# A nanobody against a lytic transglycosylase domain

The target is a lytic transglycosylase domain-containing protein from Enterobacteriaceae.

Target sequence: MVDAPPSIPLPTCMVEAAQIYHIPLRGFLALWLTEGGKPGMKNKNKNGTYDYGAFQINTIWANKLASDFGVKAEQLQHDFCASAMASAYILKYNIILEGGDFWQGVGRYHSSGAAAA

Starting nanobody, numbered sequentially like the target: QVQLQESGGGLVQAGGSLRLSCAASGRIDSKHFMGWYRQAPGKERELVATIDPLGLTDYADSVRGRFTIARDNAKNTVYLQMNSLNPEDTAVYYCNARPFLATEDDPNAYWGQGTQVTVSS

The two are predicted to dock like this:
Amino acid sequence: MVDAPPSIPLPTCMVEAAQIYHIPLRGFLALWLTEGGKPGMKNKNKNGTYDYGAFQINTIWANKLASDFGVKAEQLQHDFCASAMASAYILKYNIILEGGDFWQGVGRYHSSGAAAA
Amino acid sequence: QVQLQESGGGLVQAGGSLRLSCAASGRIDSKHFMGWYRQAPGKERELVATIDPLGLTDYADSVRGRFTIARDNAKNTVYLQMNSLNPEDTAVYYCNARPFLATEDDPNAYWGQGTQVTVSS
Repeated sequence: MVDAPPSIPLPTCMVEAAQIYHIPLRGFLALWLTEGGKPGMKNKNKNGTYDYGAFQINTIWANKLASDFGVKAEQLQHDFCASAMASAYILKYNIILEGGDFWQGVGRYHSSGAAAA
Repeated sequence: QVQLQESGGGLVQAGGSLRLSCAASGRIDSKHFMGWYRQAPGKERELVATIDPLGLTDYADSVRGRFTIARDNAKNTVYLQMNSLNPEDTAVYYCNARPFLATEDDPNAYWGQGTQVTVSS
């Protein structure tokens, strides 16, 4: 099967978030689709933490963002654009921790969001 | 109500250095993300450097290794040290301050008026 997948319109705030944090938009889109999150979503993990919202931001990160930047978990859970901006920051942070390697940074983000921190 | 005031621009020979300052007044606090953008004639405005409230920095590839952003939260000021300047760095440089979730067009994002940097060969 050689058919390309349908084009998906990208929310403007995803594009803006990727630009602000200097991350490749295609990679950011892949992260979003892999996480499978939607606004309002709150998924419980086996370690008692939750993954919030469209970008499945883990409780540990939500708490850190609240402490450092004043972000509320309810925004990350319900507001797609807030979730996207926060996710882009977290992805950039993980890319830096992996020495600038984009795909290792995505892997680190994905592990943190799926497993305990 | 909130004002950002850039200073330190000017004319410099290629290979030289300049240090830009951006002093904030009003309700800009230590939790704002600060950054420098630039716009050369006929080009789109581009992000040059950012520094978050925790001191995490990031740079455009074109300036990485030559420019350094720093902030002094006590003075509510952000700096851009520009070394090894070349004519392609010629632009108006703008200071920006935003809360974590704001985009560039957000009403809570603040911009300075800009300072001209001109690098002659």

All structures here are modeled, so read every binding effect as a prediction rather than a measurement.

## CDR2 and its neighboring loops

Design 1 carries F33->M, L54->H and T103->H. In the starting binder, our initial reference, F33 contacts target Y21, F69 and Y89, L54 contacts D68 and F69, and T103 contacts E16 and M85. Does predicted binding improve?

Prediction: No, it is far worse. No reliable pose emerges, so contacts cannot identify the cause.

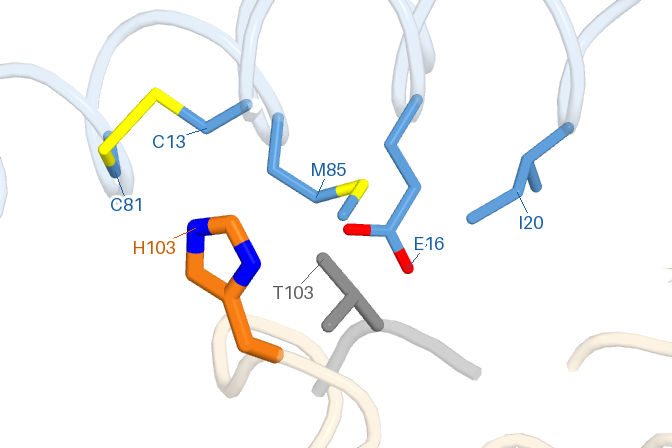
T103->H near target E16 and M85, with the old side chain gray, the new one orange and target residues blue. Dashes in these pictures mark polar contacts in a single prediction; a bond that most other predictions lack is treated as absent in the text.

Design 2 combines L54->S and T103->S with T57->A, where threonine grazes target I96. How should it compare with the reference?

Prediction: It binds worse. S54 loses steady contact, S103 only brushes E16, I20 and M85, and A57 still grazes I96. The small serines probably cover too little surface.

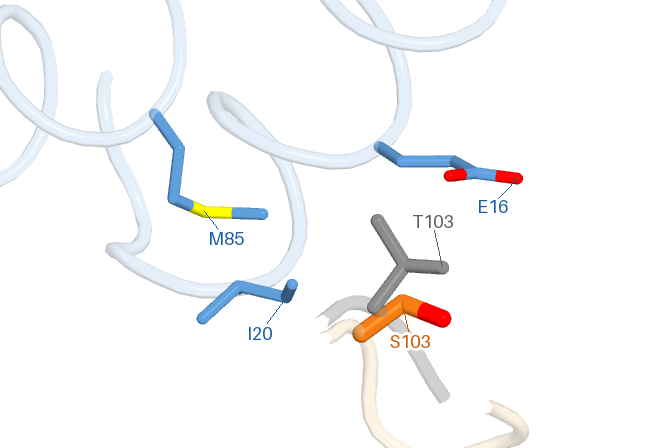
T103->S beside target E16, I20 and M85.

Design 3 makes L54->I, T103->S and L56->Y, where leucine rests against target I96. Do we lose predicted affinity?

Prediction: Yes, it falls sharply. The complex cannot be modeled with confidence, leaving the cause open.

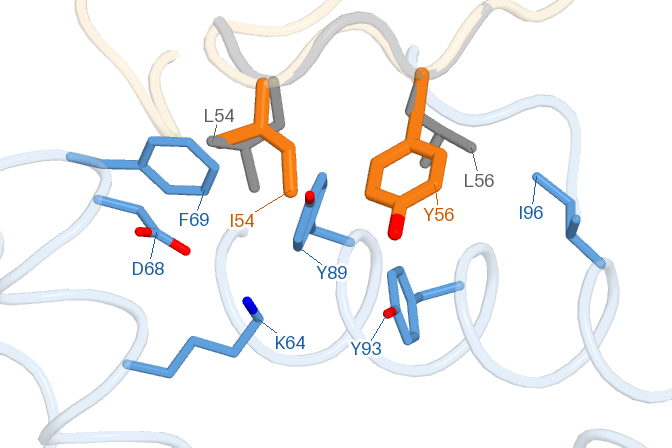
L56->Y and L54->I, overlaid on the reference pose near target D68, F69 and I96.

Design 4 pairs L54->I with P53->L, replacing a proline that lies against target F69. Is tighter binding expected?

Prediction: No, much weaker binding. No dependable pose results. Proline may hold CDR2 in shape, but neither mutation is tested alone.

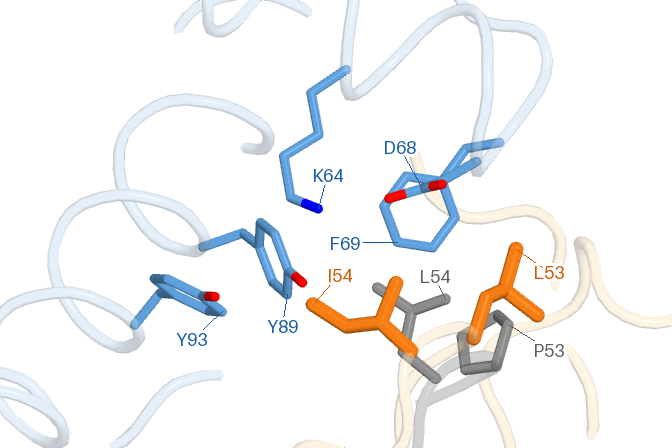
L54->I and P53->L near target D68 and F69.

Design 5 makes D58->S. The aspartate hydrogen-bonds to target H22 and forms a salt bridge with K92. How does modeled binding compare?

Prediction: It is worse than the reference. S58 hydrogen-bonds to H22 and the Y21 backbone, but the salt bridge disappears, as does binder R98's hydrogen bond to Y21. A neutral side chain apparently cannot replace the charge pairing.

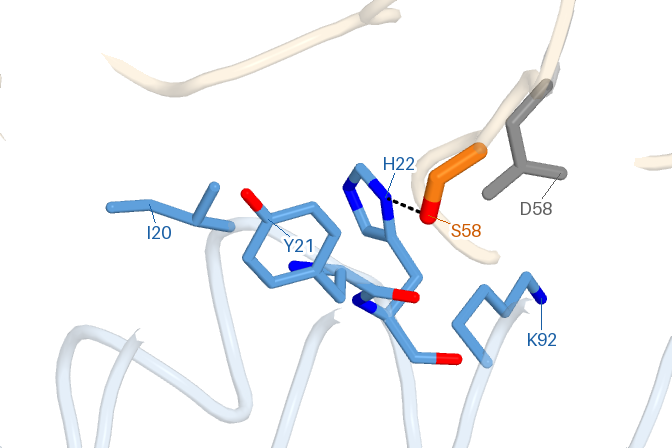
D58->S among target Y21, H22 and K92.

## Around the target's F69 and Y89

Design 6 combines D52->W and T103->R. D52 hydrogen-bonds to target Y89, while T103 touches E16 and M85. Does this cost predicted affinity?

Prediction: No, we gain it, and this becomes the reference. W52 spreads across Y21, Y89, K92, Y93 and I96. R103 forms a salt bridge with E16 and lies along C13, C81 and M85. A broad ring plausibly suits the aromatic patch, and a long, positive side chain the acidic edge, though their contributions cannot be separated.

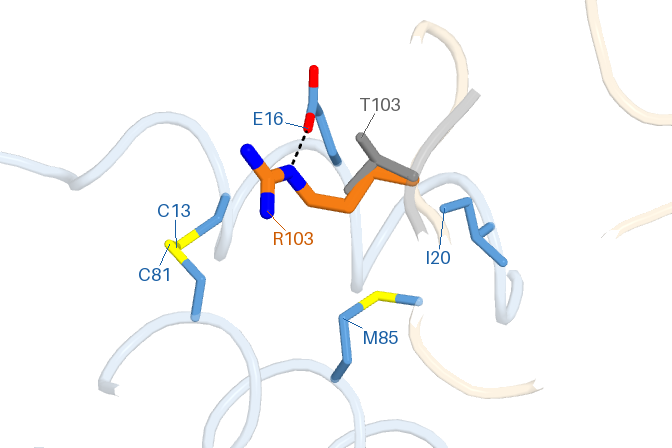
T103->R near target C13, E16, C81 and M85.

Design 7 makes F100->L in CDR3, where phenylalanine contacts target L65, F69, V71, A86 and Y89. Is the binder expected to bind better?

Prediction: Yes, better, and it becomes the reference. L100 keeps only F69 and Y89, while binder K31 gains D68 and F69, and framework L47 regains I20. The smaller side chain may let neighboring loops settle against the target.

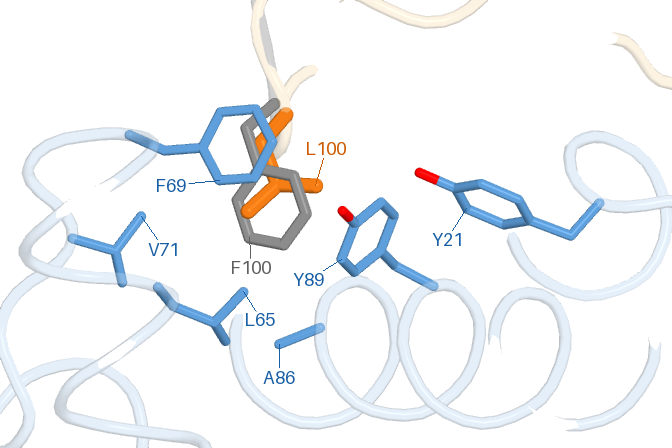
F100->L among target L65, F69, V71 and Y89.

Design 8 pairs T57->S with L100->V. T57 now has no steady contact, and L100 touches target F69 and Y89. How should it fare against the reference?

Prediction: It binds far worse. S57 grazes I96 and V100 keeps both aromatic partners, but binder F33 loses F69 and L47 loses contacts with I20 and H22. Valine may be too short, although the contacts explain little and T57->S could contribute.

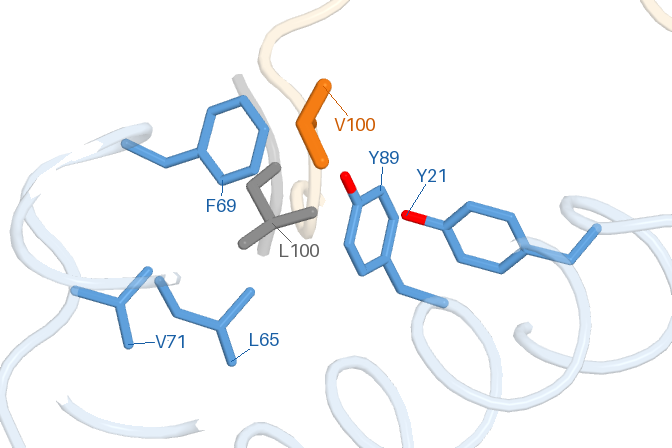
L100->V beside target F69 and Y89.

Design 9 makes K31->R in CDR1, where lysine lies against target D68 and F69. Does computed affinity drop?

Prediction: No, it stays about the same, and the reference stands. R31 keeps F69 and hydrogen-bonds to the D68 backbone. Either long, positive side chain seems to serve.

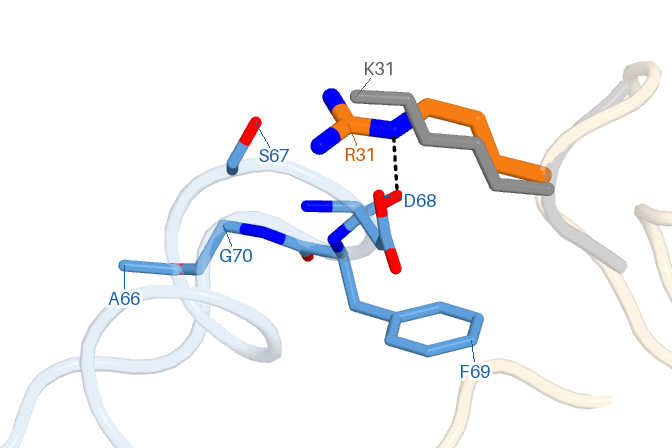
K31->R near target D68 and F69.

Design 10 combines L100->T and L101->F. L100 contacts target F69 and Y89, and L101 contacts V71, A82 and A86. Does modeled binding strengthen?

Prediction: No, it weakens greatly. No trustworthy pose is found. Threonine may be too small or polar for its site, or phenylalanine too bulky for its own.

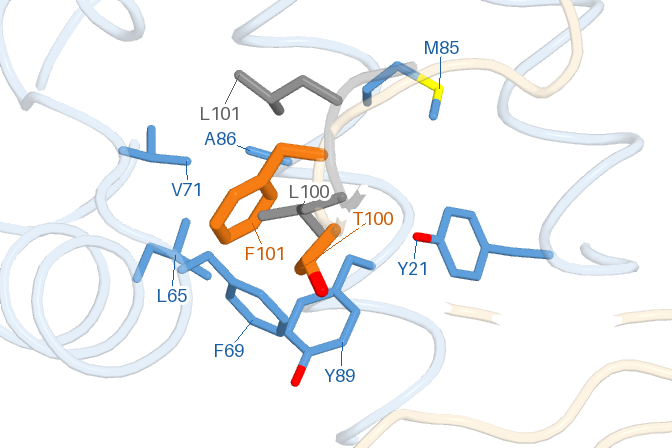
L101->F and L100->T, overlaid on the reference pose near target F69, V71, A86 and Y89.

Design 11 makes L100->V and L101->Q at those same leucines, plus L54->M, where leucine now only skims target Y89. How does predicted binding compare?

Prediction: It is far below the reference. The model cannot place the binder reliably. Glutamine may suit its nonpolar surroundings poorly, but L100->V also appears in the much weaker design 8.

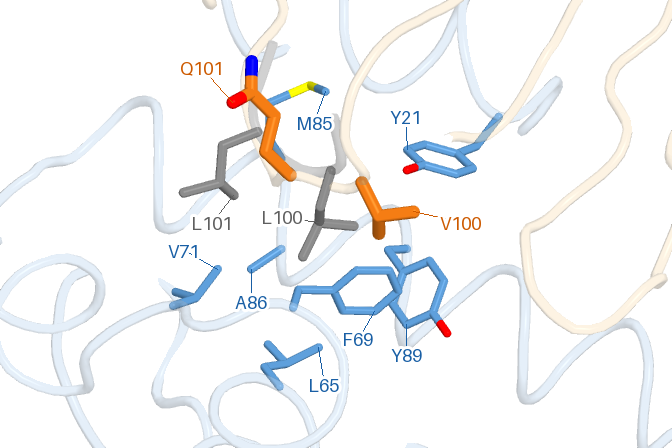
L101->Q and L100->V, superimposed on the reference pose near target F69, V71 and Y89.

Design 12 makes P53->D, removing the proline against target F69. Do we lose modeled affinity?

Prediction: Yes, it falls steeply. D53 hardly reaches F69, and binder K31 and L47 lose contacts. As design 4 also hints, proline's rigid, nonpolar ring probably matters here.

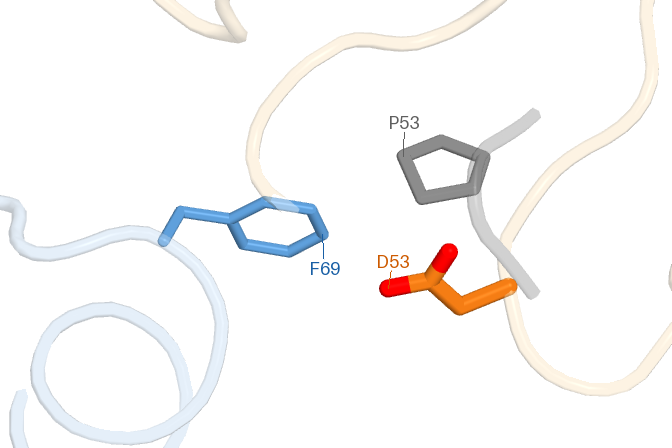
P53->D beside target F69.

## CDR3 and the surrounding helices

Design 13 combines Y59->F, L100->I and E104->F. Y59 grazes target H22, L100 contacts F69 and Y89, and E104 grazes E16. Is better binding predicted?

Prediction: Yes, and this becomes the reference. F59 still only grazes H22. I100 keeps both partners and adds a backbone hydrogen bond to Y21. F104 covers E16, Q19 and I20, its backbone hydrogen-bonding to E16. Trading a negative charge near E16 for a packing ring may help, though no mutation is isolated.

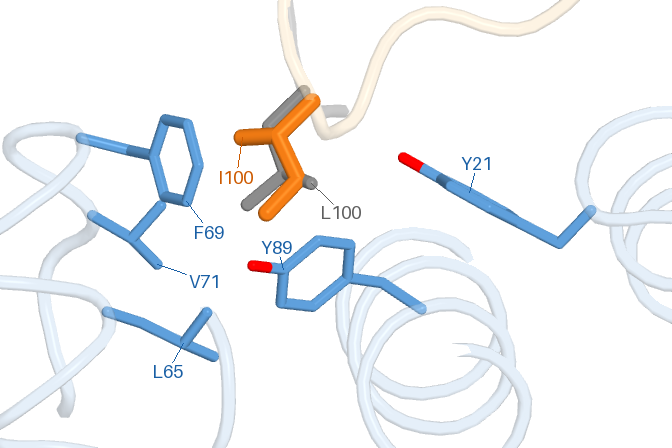
L100->I among target Y21, F69 and Y89.

Design 14 makes W52->D, I100->L and R103->L. W52 covers the target's Y89 patch, I100 contacts Y21, F69 and Y89, and R103 pairs with E16. How should it compare with the reference?

Prediction: It binds worse. D52 contacts only Y89, and L103 touches C13, E16 and M85 without a salt bridge. L100 keeps isoleucine's contacts and adds A86, so positions 52 and 103 are the likelier causes.

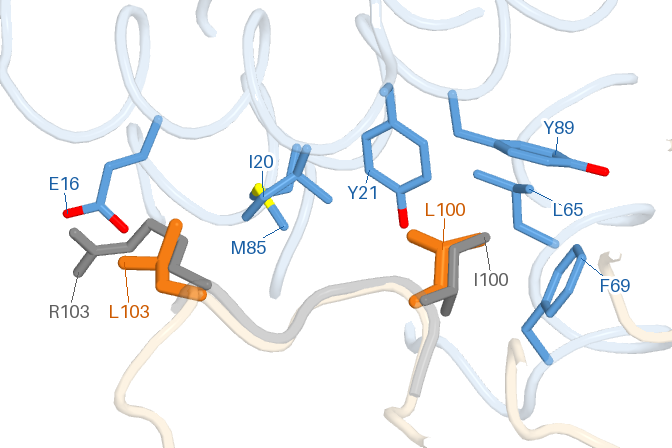
I100->L and R103->L near target E16, F69, M85 and Y89.

Design 15 pairs L101->W with D105->N. L101 now rests on target V71, M85 and A86, while D105 just brushes E16. Is predicted affinity lost?

Prediction: Yes, by a wide margin. W101 retains only V71, binder R103 loses C81, and N105 still brushes E16. Tryptophan probably fits poorly where leucine sits, although D105->N is not ruled out.

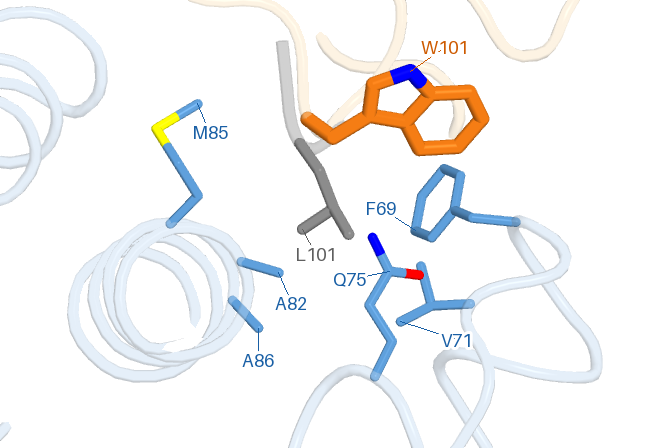
L101->W near target V71, M85 and A86.

Design 16 combines W52->S, I100->L and D105->G. W52 spans target Y21, Y89, K92, Y93 and I96, I100 meets Y21, F69 and Y89, and D105 skims E16. Does computed binding improve?

Prediction: No, it is worse. Neither S52 nor G105 holds a steady contact, while L100 extends to L65 and V71. Losing tryptophan's broad coverage is the likeliest cause, consistent with design 14.

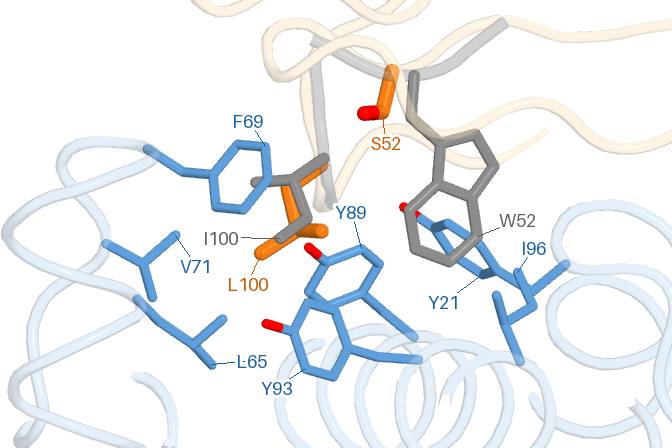
I100->L and W52->S near target Y21, F69, Y89 and I96.

## The whole interface

Design 13 is best overall, carrying D52->W, Y59->F, F100->I, T103->R and E104->F. It is predicted to bind far better than the starting nanobody, with a confidently modeled interface.

Final sequence: QVQLQESGGGLVQAGGSLRLSCAASGRIDSKHFMGWYRQAPGKERELVATIWPLGLTDFADSVRGRFTIARDNAKNTVYLQMNSLNPEDTAVYYCNARPILARFDDPNAYWGQGTQVTVSS

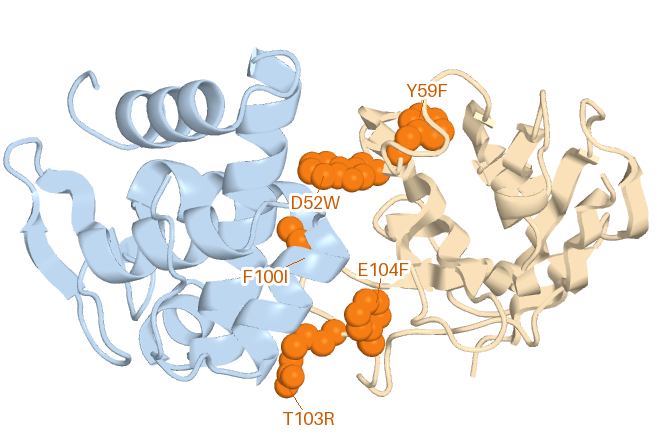
The final complex, with the target pale blue, the binder pale orange and side chains that differ from the start as orange spheres.

The predictions favor nonpolar coverage of the target's Y21, F69 and Y89: binder F33, a large aromatic at 52, proline at 53, and leucine or isoleucine at 100. Leucine at 101 suits target V71, M85 and A86. At the edges, they favor binder D58 paired with target K92, R103 paired with E16, and F104 over Q19 and I20. Binder R98 hydrogen-bonds to Y21, and position 31 accepts lysine or arginine.

They argue against replacing binder P53 or neutralizing D58. On the weaker evidence of combined mutations, they also disfavor small side chains at 52 or 103, valine or threonine at 100, bulky or polar residues at 101, and replacing L54.